The target is a bacterial aspartate/homoserine dehydrogenase NAD-binding domain-containing protein.

Target sequence: MTEHNIAIVGLGRVGTVFLQRMLARREEGVNIVRVAQLSKTDGLKMAEEAGLPTGTIDDIVAEGSGVDVIFDLTGSPDVRQQLREKLAAAGNRHTVIAPESIARLMWTLMETGEDLPEVHAAGGY

Starting nanobody, numbered sequentially along the chain: QVQLVESGGGVVQPGRSLRLSCAASGSTSNIYKMGWYRQAPGKQRELVASIFPVAPSANYADSVKGRFTISRDNSKNTMYLQMNSLKPEDTAVYYCYANAFGGDPSTMGEYYDYWGQGTQVTVSS

The predicted pose of the binder on its target:
């Protein structure tokens, strides 16, 4: 099974739902490398009790190419910009930042199996 | 909608044990946190124990740590509270509690609180 190494930034209401779904499916090749949340939320407590590494945005960037996708679920333009700048400063051209809209589409697919368009359609060139 | 029904309360002597059960029905796949609260006469409701179904560990109030154990049987949608070495101070109405997400993709990030009716536990000679 192909492993997907992800990180999650923001464990508010949306991030907590996403985390719960990822943890419920962790046997399906999803590896949560680290989560970042500034304040105490149910999501952060859930991550800690599940034994996930916690930390800051800097800790996630320090994982380097060991992270395939960072889900930015904060809704903050400032956080998104910081992630872009820090990945660029680290020379990381591998890690992709996924917005909340991607997390919602994934959640829709996991729960219904009917709404997500084919994401691998020939889009290049 | 989630419905919670407690059982297992009663009158016991100090030092004895009780096991409370909380059966969940309805949209139970969306429950992300469950727990027990208790309320003694004239006191505020307090957390006793909680668990995130997707996590291996649980959280306990200091006053019950080492004596009470929360567990969950996912196949039966039932949560348990094993209460050992009961003390008169444990006398209270015990409430089952759950947080659940909305089951609709458009409601990602919304969550709901559900409470049971409560079960009386009385510890006295």

All structures and effects described here are computed predictions, not measurements, and real binding may differ.

We begin with p.Phe52Trp + p.Gly102Ala. The binder's Phe52, in CDR2, rests against target Asp42, Lys45, Met46 and Glu49, while Gly102, in CDR3, grazes target Trp107. By prediction, the pair appears to compromise binding, so we keep the starting sequence as parent. The candidate cannot be placed reliably on the target. Both edits add bulk, and either might crowd its site.

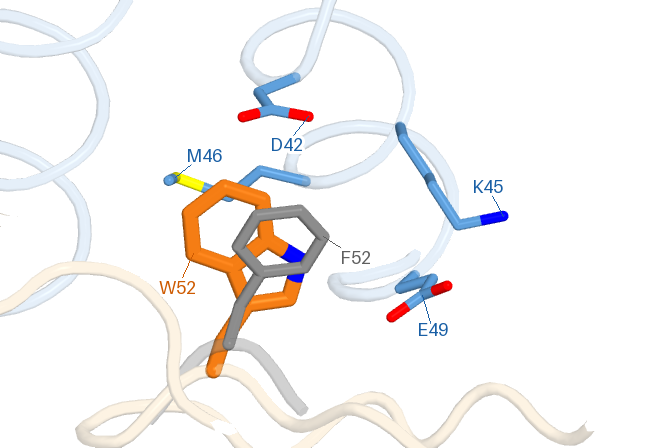
Edit p.Phe52Trp, overlaid on the parent pose by target Asp42, Lys45, Met46 and Glu49, with the old side chain gray, the new one orange and target residues blue. These views use one predicted model apiece and draw its polar contacts as dashes; the description keeps to bonds found in a majority of the models.

Next comes p.Gly102Phe + p.Tyr111Asp, both in CDR3. Gly102 lies at the edge of target Trp107, and Tyr111 leans on target Arg13. Predicted binding is diminished, and the pair is dropped. No dependable pose emerges. An aspartate might seem a natural partner for arginine, but any benefit could be outweighed by losing the ring or enlarging the glycine.

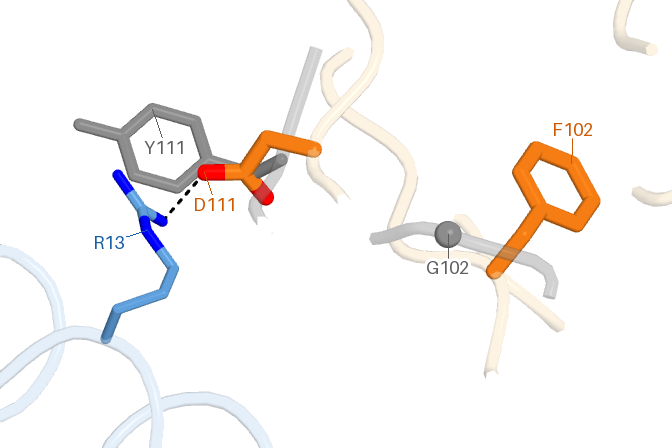
Edits p.Tyr111Asp + p.Gly102Phe, with target Arg13.

Now consider p.Met108Trp + p.Gly109Thr. In CDR3, Met108 sits among target Val14, Val17, Phe18, Arg104 and Trp107, with a backbone hydrogen bond to Arg104. Gly109 makes a backbone hydrogen bond to target Arg13. The change is predicted to enhance affinity, and this candidate becomes the parent sequence. Trp108 keeps those neighbors except Phe18, though the Arg104 hydrogen bond goes. Thr109 retains the Arg13 bond and adds contact with target Val14. Together, the broad indole and threonine's methyl group probably cover this largely nonpolar patch better.

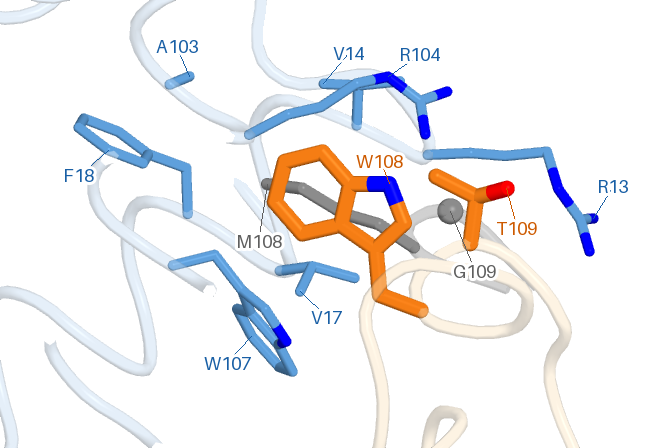
Edits p.Met108Trp + p.Gly109Thr, with target Arg13, Val14, Val17, Phe18, Arg104 and Trp107.

We turn to p.Val54Gly + p.Ala58Pro + p.Ala100Ser. In CDR2, Val54 nestles against target Leu23, Ala24 and Met46, and Ala58 brushes target Glu49. Ala100 has no lasting partner. The modelled complex weakens sharply, and the parent sequence stands. With no trustworthy pose, we can only infer a cause: glycine removes a hydrophobic contact, and proline may distort the loop.

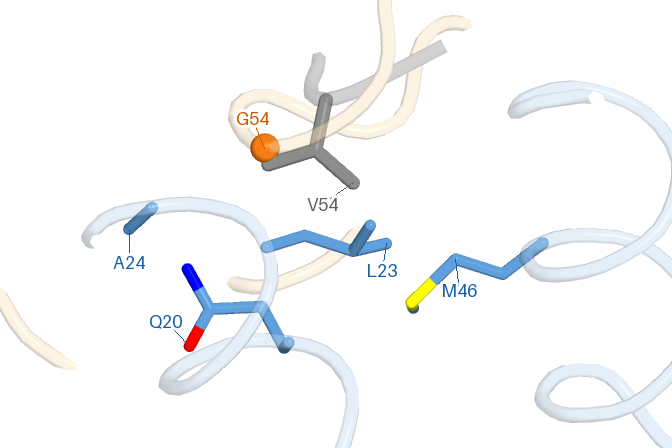
Edit p.Val54Gly, with target Gln20, Leu23, Ala24 and Met46.

Take p.Asp104Ser + p.Tyr111Arg. The binder's Asp104 skims target Trp107, while Tyr111 lies against target Arg13 and Val17 and hydrogen-bonds to the Arg13 backbone. Predicted recognition of the target is better, and both edits join the parent sequence. Ser104 remains peripheral, and Arg111 finds no steady partner, so the contacts do not explain the gain.

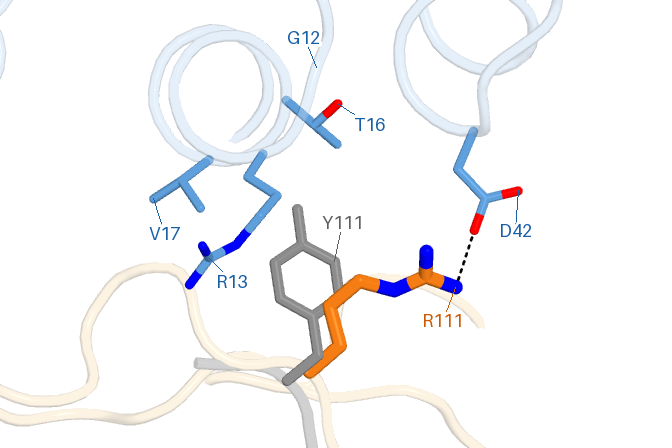
Edit p.Tyr111Arg, with target Arg13, Thr16, Val17 and Asp42.

The next candidate carries p.Phe52Glu + p.Ala58Val + p.Ser104Asn. Phe52 spans target Asp42, Lys45, Met46 and Glu49, whereas Ala58 and Ser104 only graze target Glu49 and Trp107, respectively. These edits appear to compromise predicted binding severely and are discarded. The pose is uncertain. Replacing a ring with a carboxylate near two target acids is a plausible cause, though it is not tested alone.

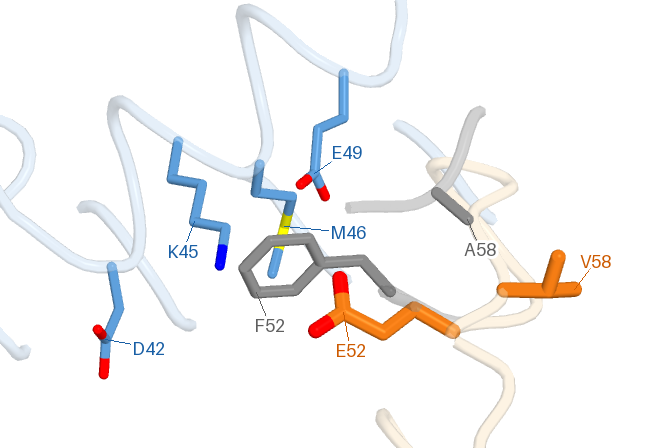
Edits p.Phe52Glu + p.Ala58Val, with target Asp42, Lys45, Met46 and Glu49.

Here we examine p.Asn99Trp + p.Ser104Met + p.Ser106Glu, all in CDR3. Asn99 has slight contact with target Asp42, Ser104 with target Trp107, and Ser106 has nothing steady. Computed binding is diminished, so we keep the parent sequence. Trp99 still only brushes Asp42, and the other two have no stable partner. Binder Ile31 and Tyr32 gain contacts with target Gln20, but Tyr32 and Phe52 lose interactions with Asp42. The larger side chains may shift neighboring loops without gripping anything themselves.

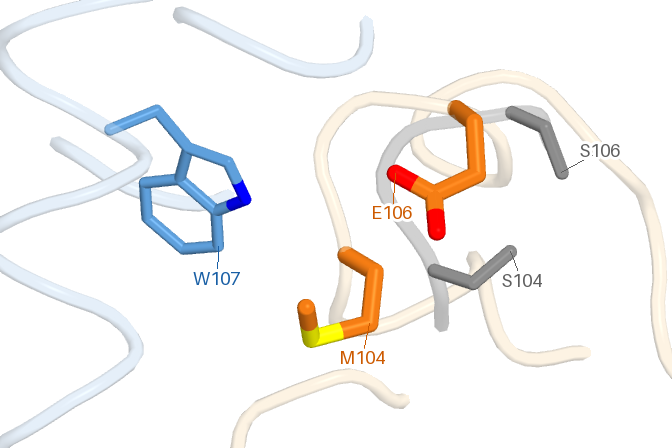
Edits p.Ser104Met + p.Ser106Glu, with target Trp107.

With p.Trp108Met + p.Thr109Gly, two starting residues return. Trp108 currently touches target Val14, Val17, Ala103, Arg104 and Trp107, and Thr109 touches target Arg13 and Val14. The change is predicted to reduce affinity and is not kept. Met108 misses Ala103, and Gly109 offers only a backbone hydrogen bond to Arg13. This supports the value of fuller packing by the pair, without separating their contributions.

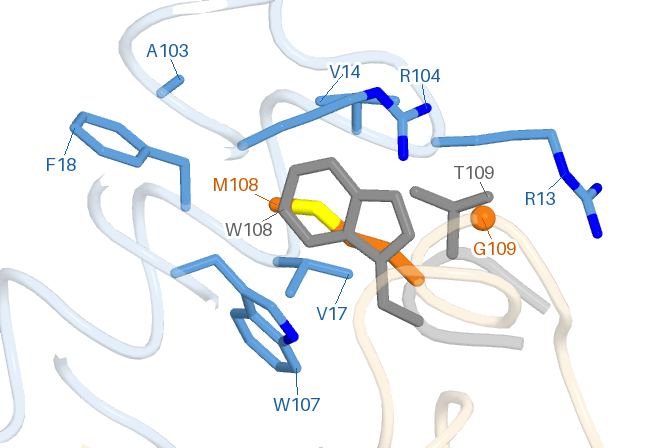
Edits p.Trp108Met + p.Thr109Gly, with target Arg13, Val14, Val17, Ala103, Arg104 and Trp107.

In CDR2, we now try p.Phe52Leu + p.Ala55Leu. Phe52 covers the target helix from Asp42 to Glu49, and Ala55 sits against target Glu49 and Ala50. The computed complex weakens greatly, leaving the parent sequence in place. No reliable pose is found. Hydrophobicity alone seems insufficient: leucine may be a poor substitute for the flat ring, or too large for the alanine's space.

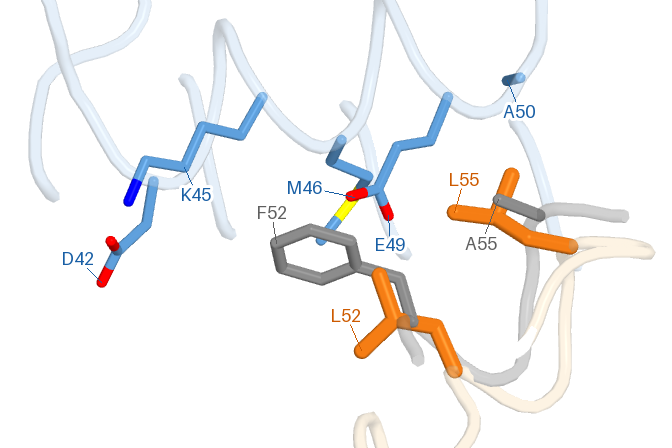
Edits p.Ala55Leu + p.Phe52Leu, with target Asp42, Lys45, Met46, Glu49 and Ala50.

Consider p.Val54Tyr + p.Phe101Leu + p.Ser104Asp. Val54 contacts target Gln20, Leu23, Ala24 and Met46 and makes a backbone hydrogen bond to Arg26. In CDR3, Phe101 lies across target Thr16, Val17 and Gln20, and Ser104 skims target Trp107. Predicted recognition is far poorer, and we set the candidate aside. Its placement is unresolved. Tyrosine may overfill the valine's niche, while leucine may cover less of the helix than phenylalanine.

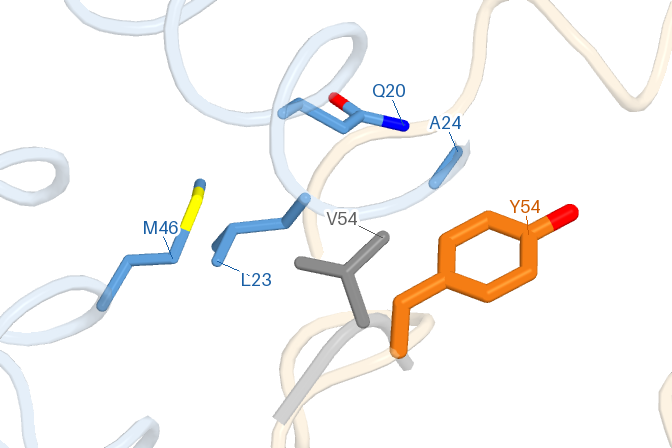
Edit p.Val54Tyr, with target Gln20, Leu23, Ala24 and Met46.

We move to CDR1 with p.Asn30Asp + p.Tyr32Met + p.Met34Ile. Asn30 hydrogen-bonds to target Arg21. Tyr32 touches target Asp42 and Met46, hydrogen-bonding to the former, and Met34 has no steady contact. By prediction, the trio appears to boost binding, and it becomes the parent sequence. Asp30 forms a salt bridge with Arg21, despite the like charge of target Glu111 nearby. Met32 keeps both neighbors without the hydrogen bond, and Ile34 stays off the interface. Binder Arg111 now reaches Asp42, which Phe52 leaves. Better charge pairing is a likely contributor.

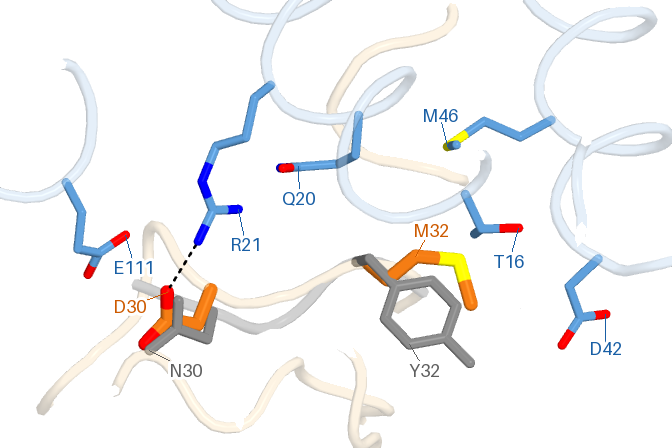
Edits p.Tyr32Met + p.Asn30Asp, with target Arg21, Asp42, Met46 and Glu111.

Next is p.Ile31Thr + p.Lys33Asn + p.Ser57Arg. Ile31 brushes target Gln20, Lys33 forms a salt bridge with target Asp42, and Ser57 hydrogen-bonds to the backbone of target Glu49. Modelled binding is greatly diminished, and none is retained. There is no credible pose to inspect. Asparagine cannot supply lysine's charge, and arginine may not fit where serine approaches the backbone.

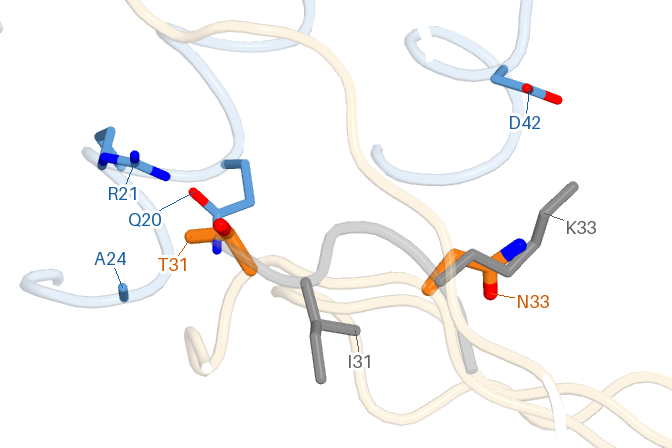
Edits p.Lys33Asn + p.Ile31Thr, overlaid on the parent pose, with target Gln20, Arg21, Ala24 and Asp42.

Now take p.Phe52Glu + p.Trp108Ile. Phe52 rests on target Lys45, Met46 and Glu49, and Trp108 fills the patch between target Val14, Val17, Ala103, Arg104 and Trp107. This is predicted to be a strongly affinity-reducing change, so the parent sequence stays. The binder has no well-defined placement, perhaps because two separate patches lose their aromatic cover at once.

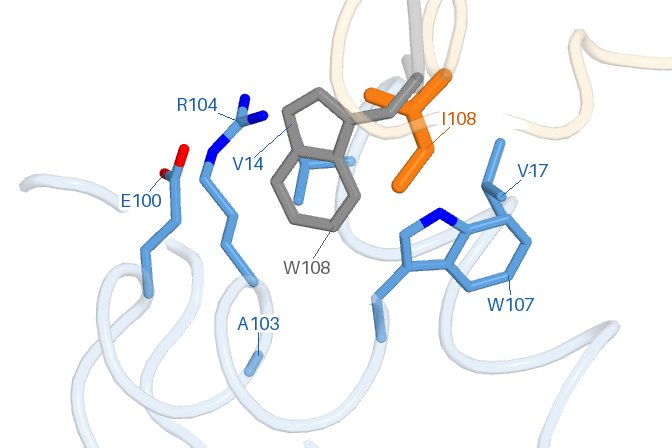
Edit p.Trp108Ile, with target Val14, Val17, Ala103, Arg104 and Trp107.

We come to p.Asp30Asn + p.Val54Ala. Asp30 pairs with target Arg21, while Val54 touches target Leu23, Ala24 and Met46 and bonds through the backbone to Arg26. The predicted complex weakens, and we drop both edits. Asn30 makes a hydrogen bond in place of the salt bridge, and Ala54 reaches only Leu23. Lost charge pairing and lost packing could each contribute.

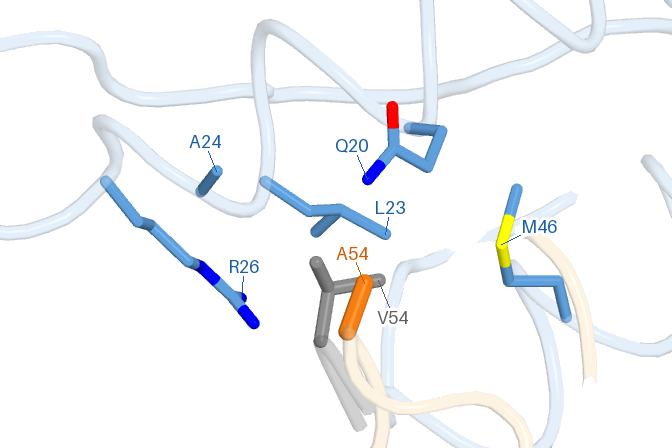
Edit p.Val54Ala, with target Leu23, Ala24, Arg26 and Met46.

Another candidate combines p.Ser29Phe + p.Asp30Pro + p.Arg111Phe. Ser29 grazes target Gln20 and Arg21, while Asp30 and Arg111 form salt bridges with target Arg21 and Asp42, respectively. Computed recognition is far poorer, and the parent sequence is unchanged. Phe29 and Pro30 hold no steady contacts, and Phe111 lies against target Arg13 and Val17 instead. Binder Met32, Phe101 and Pro105 also lose contacts. The new ring packing probably cannot repay the loss of both salt bridges.

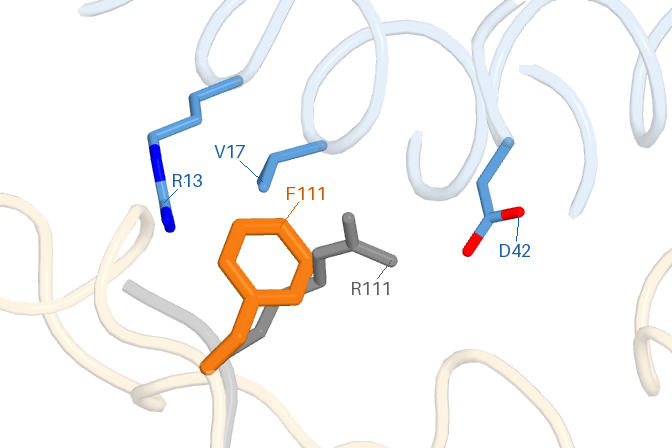
Edit p.Arg111Phe, with target Arg13, Val17 and Asp42.

Back in CDR3, we have p.Phe101Met + p.Thr109Trp. Phe101 covers target Thr16, Val17 and Gln20. Thr109 touches target Arg13 and Val14 and hydrogen-bonds to Arg13. The pair appears to compromise predicted binding badly and is not kept. Met101 trades its site for target Arg21, while Trp109 touches Val14 and target Arg104 and keeps a backbone bond to Arg13. Binder Met32 slides from target Asp42 toward Val17 and Gln20, suggesting that the interface rearranges around the space the ring leaves.

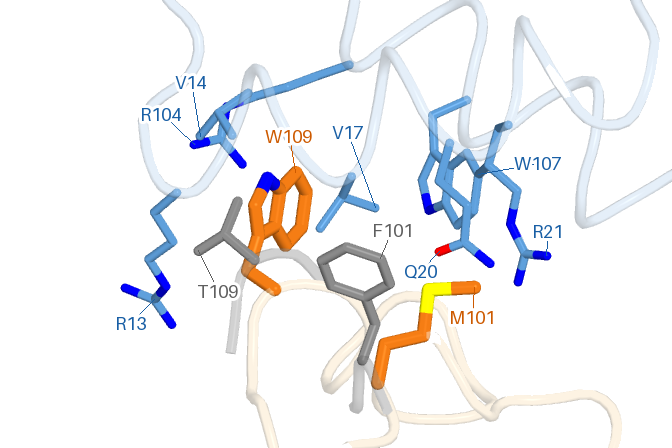
Edits p.Thr109Trp + p.Phe101Met, with target Arg13, Val14, Val17, Gln20, Arg21 and Arg104.

Here we examine p.Ser29Trp + p.Asp30Lys. Ser29 lies at the margin of target Gln20 and Arg21, and Asp30 pairs with Arg21 near target Glu111. Predicted binding is diminished, so the parent sequence holds. Trp29 reaches target Trp107 and Glu111, but Lys30 finds no stable partner, not even that glutamate. Binder Phe101 loses target Thr16, and Trp108 loses target Val14. The lost salt bridge and shifted packing probably outweigh the new contacts.

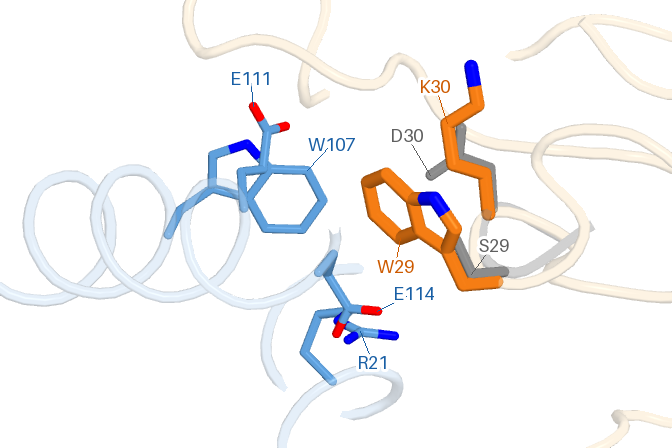
Edits p.Ser29Trp + p.Asp30Lys, with target Arg21, Trp107 and Glu111.

Consider p.Ile31Pro + p.Ala55Val + p.Pro105Ala. Ile31 brushes target Gln20, and Ala55 abuts target Glu49 and Ala50. Pro105 rests on target Trp107, with a backbone hydrogen bond to target Arg104. The change is predicted to reduce affinity greatly and is set aside. Pro31 and Val55 keep the same neighbors, but Ala105 touches only target Thr108, and binder Asp30 loses its salt bridge. Moving prolines into and out of loops may alter their shape enough to disturb contacts elsewhere.

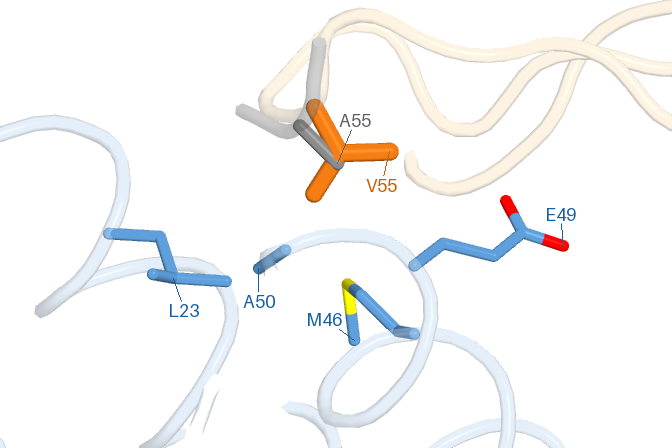
Edit p.Ala55Val, with target Leu23, Met46, Glu49 and Ala50.

The best design overall therefore carries p.Asn30Asp + p.Tyr32Met + p.Met34Ile + p.Asp104Ser + p.Met108Trp + p.Gly109Thr + p.Tyr111Arg. It is predicted to bind far better than the start, with moderate confidence in its interface.

Final sequence: QVQLVESGGGVVQPGRSLRLSCAASGSTSDIMKIGWYRQAPGKQRELVASIFPVAPSANYADSVKGRFTISRDNSKNTMYLQMNSLKPEDTAVYYCYANAFGGSPSTWTERYDYWGQGTQVTVSS

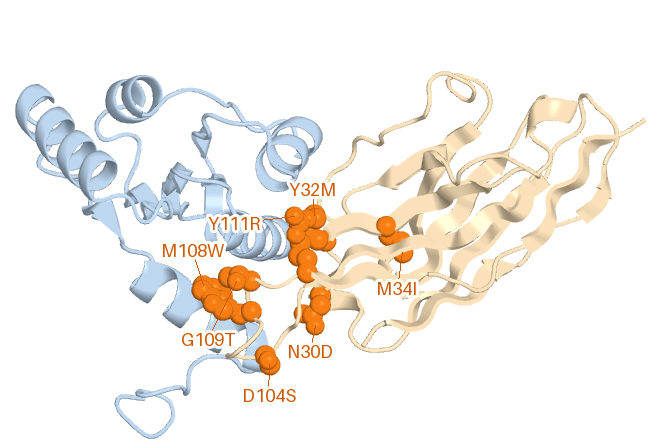
The whole final complex, target pale blue and binder pale orange, with side chains that differ from the start as orange spheres.

So what does this target want? Since the edits come in groups, each single-position lesson is an inference. In CDR3, the predictions favor a large aromatic, Trp108, on the target's Val14, Val17 and Trp107 patch, with compact Thr109 beside it. Phe101 covers the target helix from Thr16 to Gln20, and Pro105 rests on target Trp107. In CDR2, they favor close fit: Phe52 over target Met46, medium-sized Val54 against target Leu23 and Ala24, and small residues at 55 and 57.

Around that packing, the predictions favor matched charges. Binder Asp30 meets target Arg21, binder Glu110 meets target Arg13, and binder Lys33 and Arg111 meet target Asp42, with Met32 alongside. They disfavor candidates that give up these salt bridges, replace Phe52, Phe101 or Trp108, resize Val54, move prolines into or out of the loops, or add bulk at positions that hardly reach the target.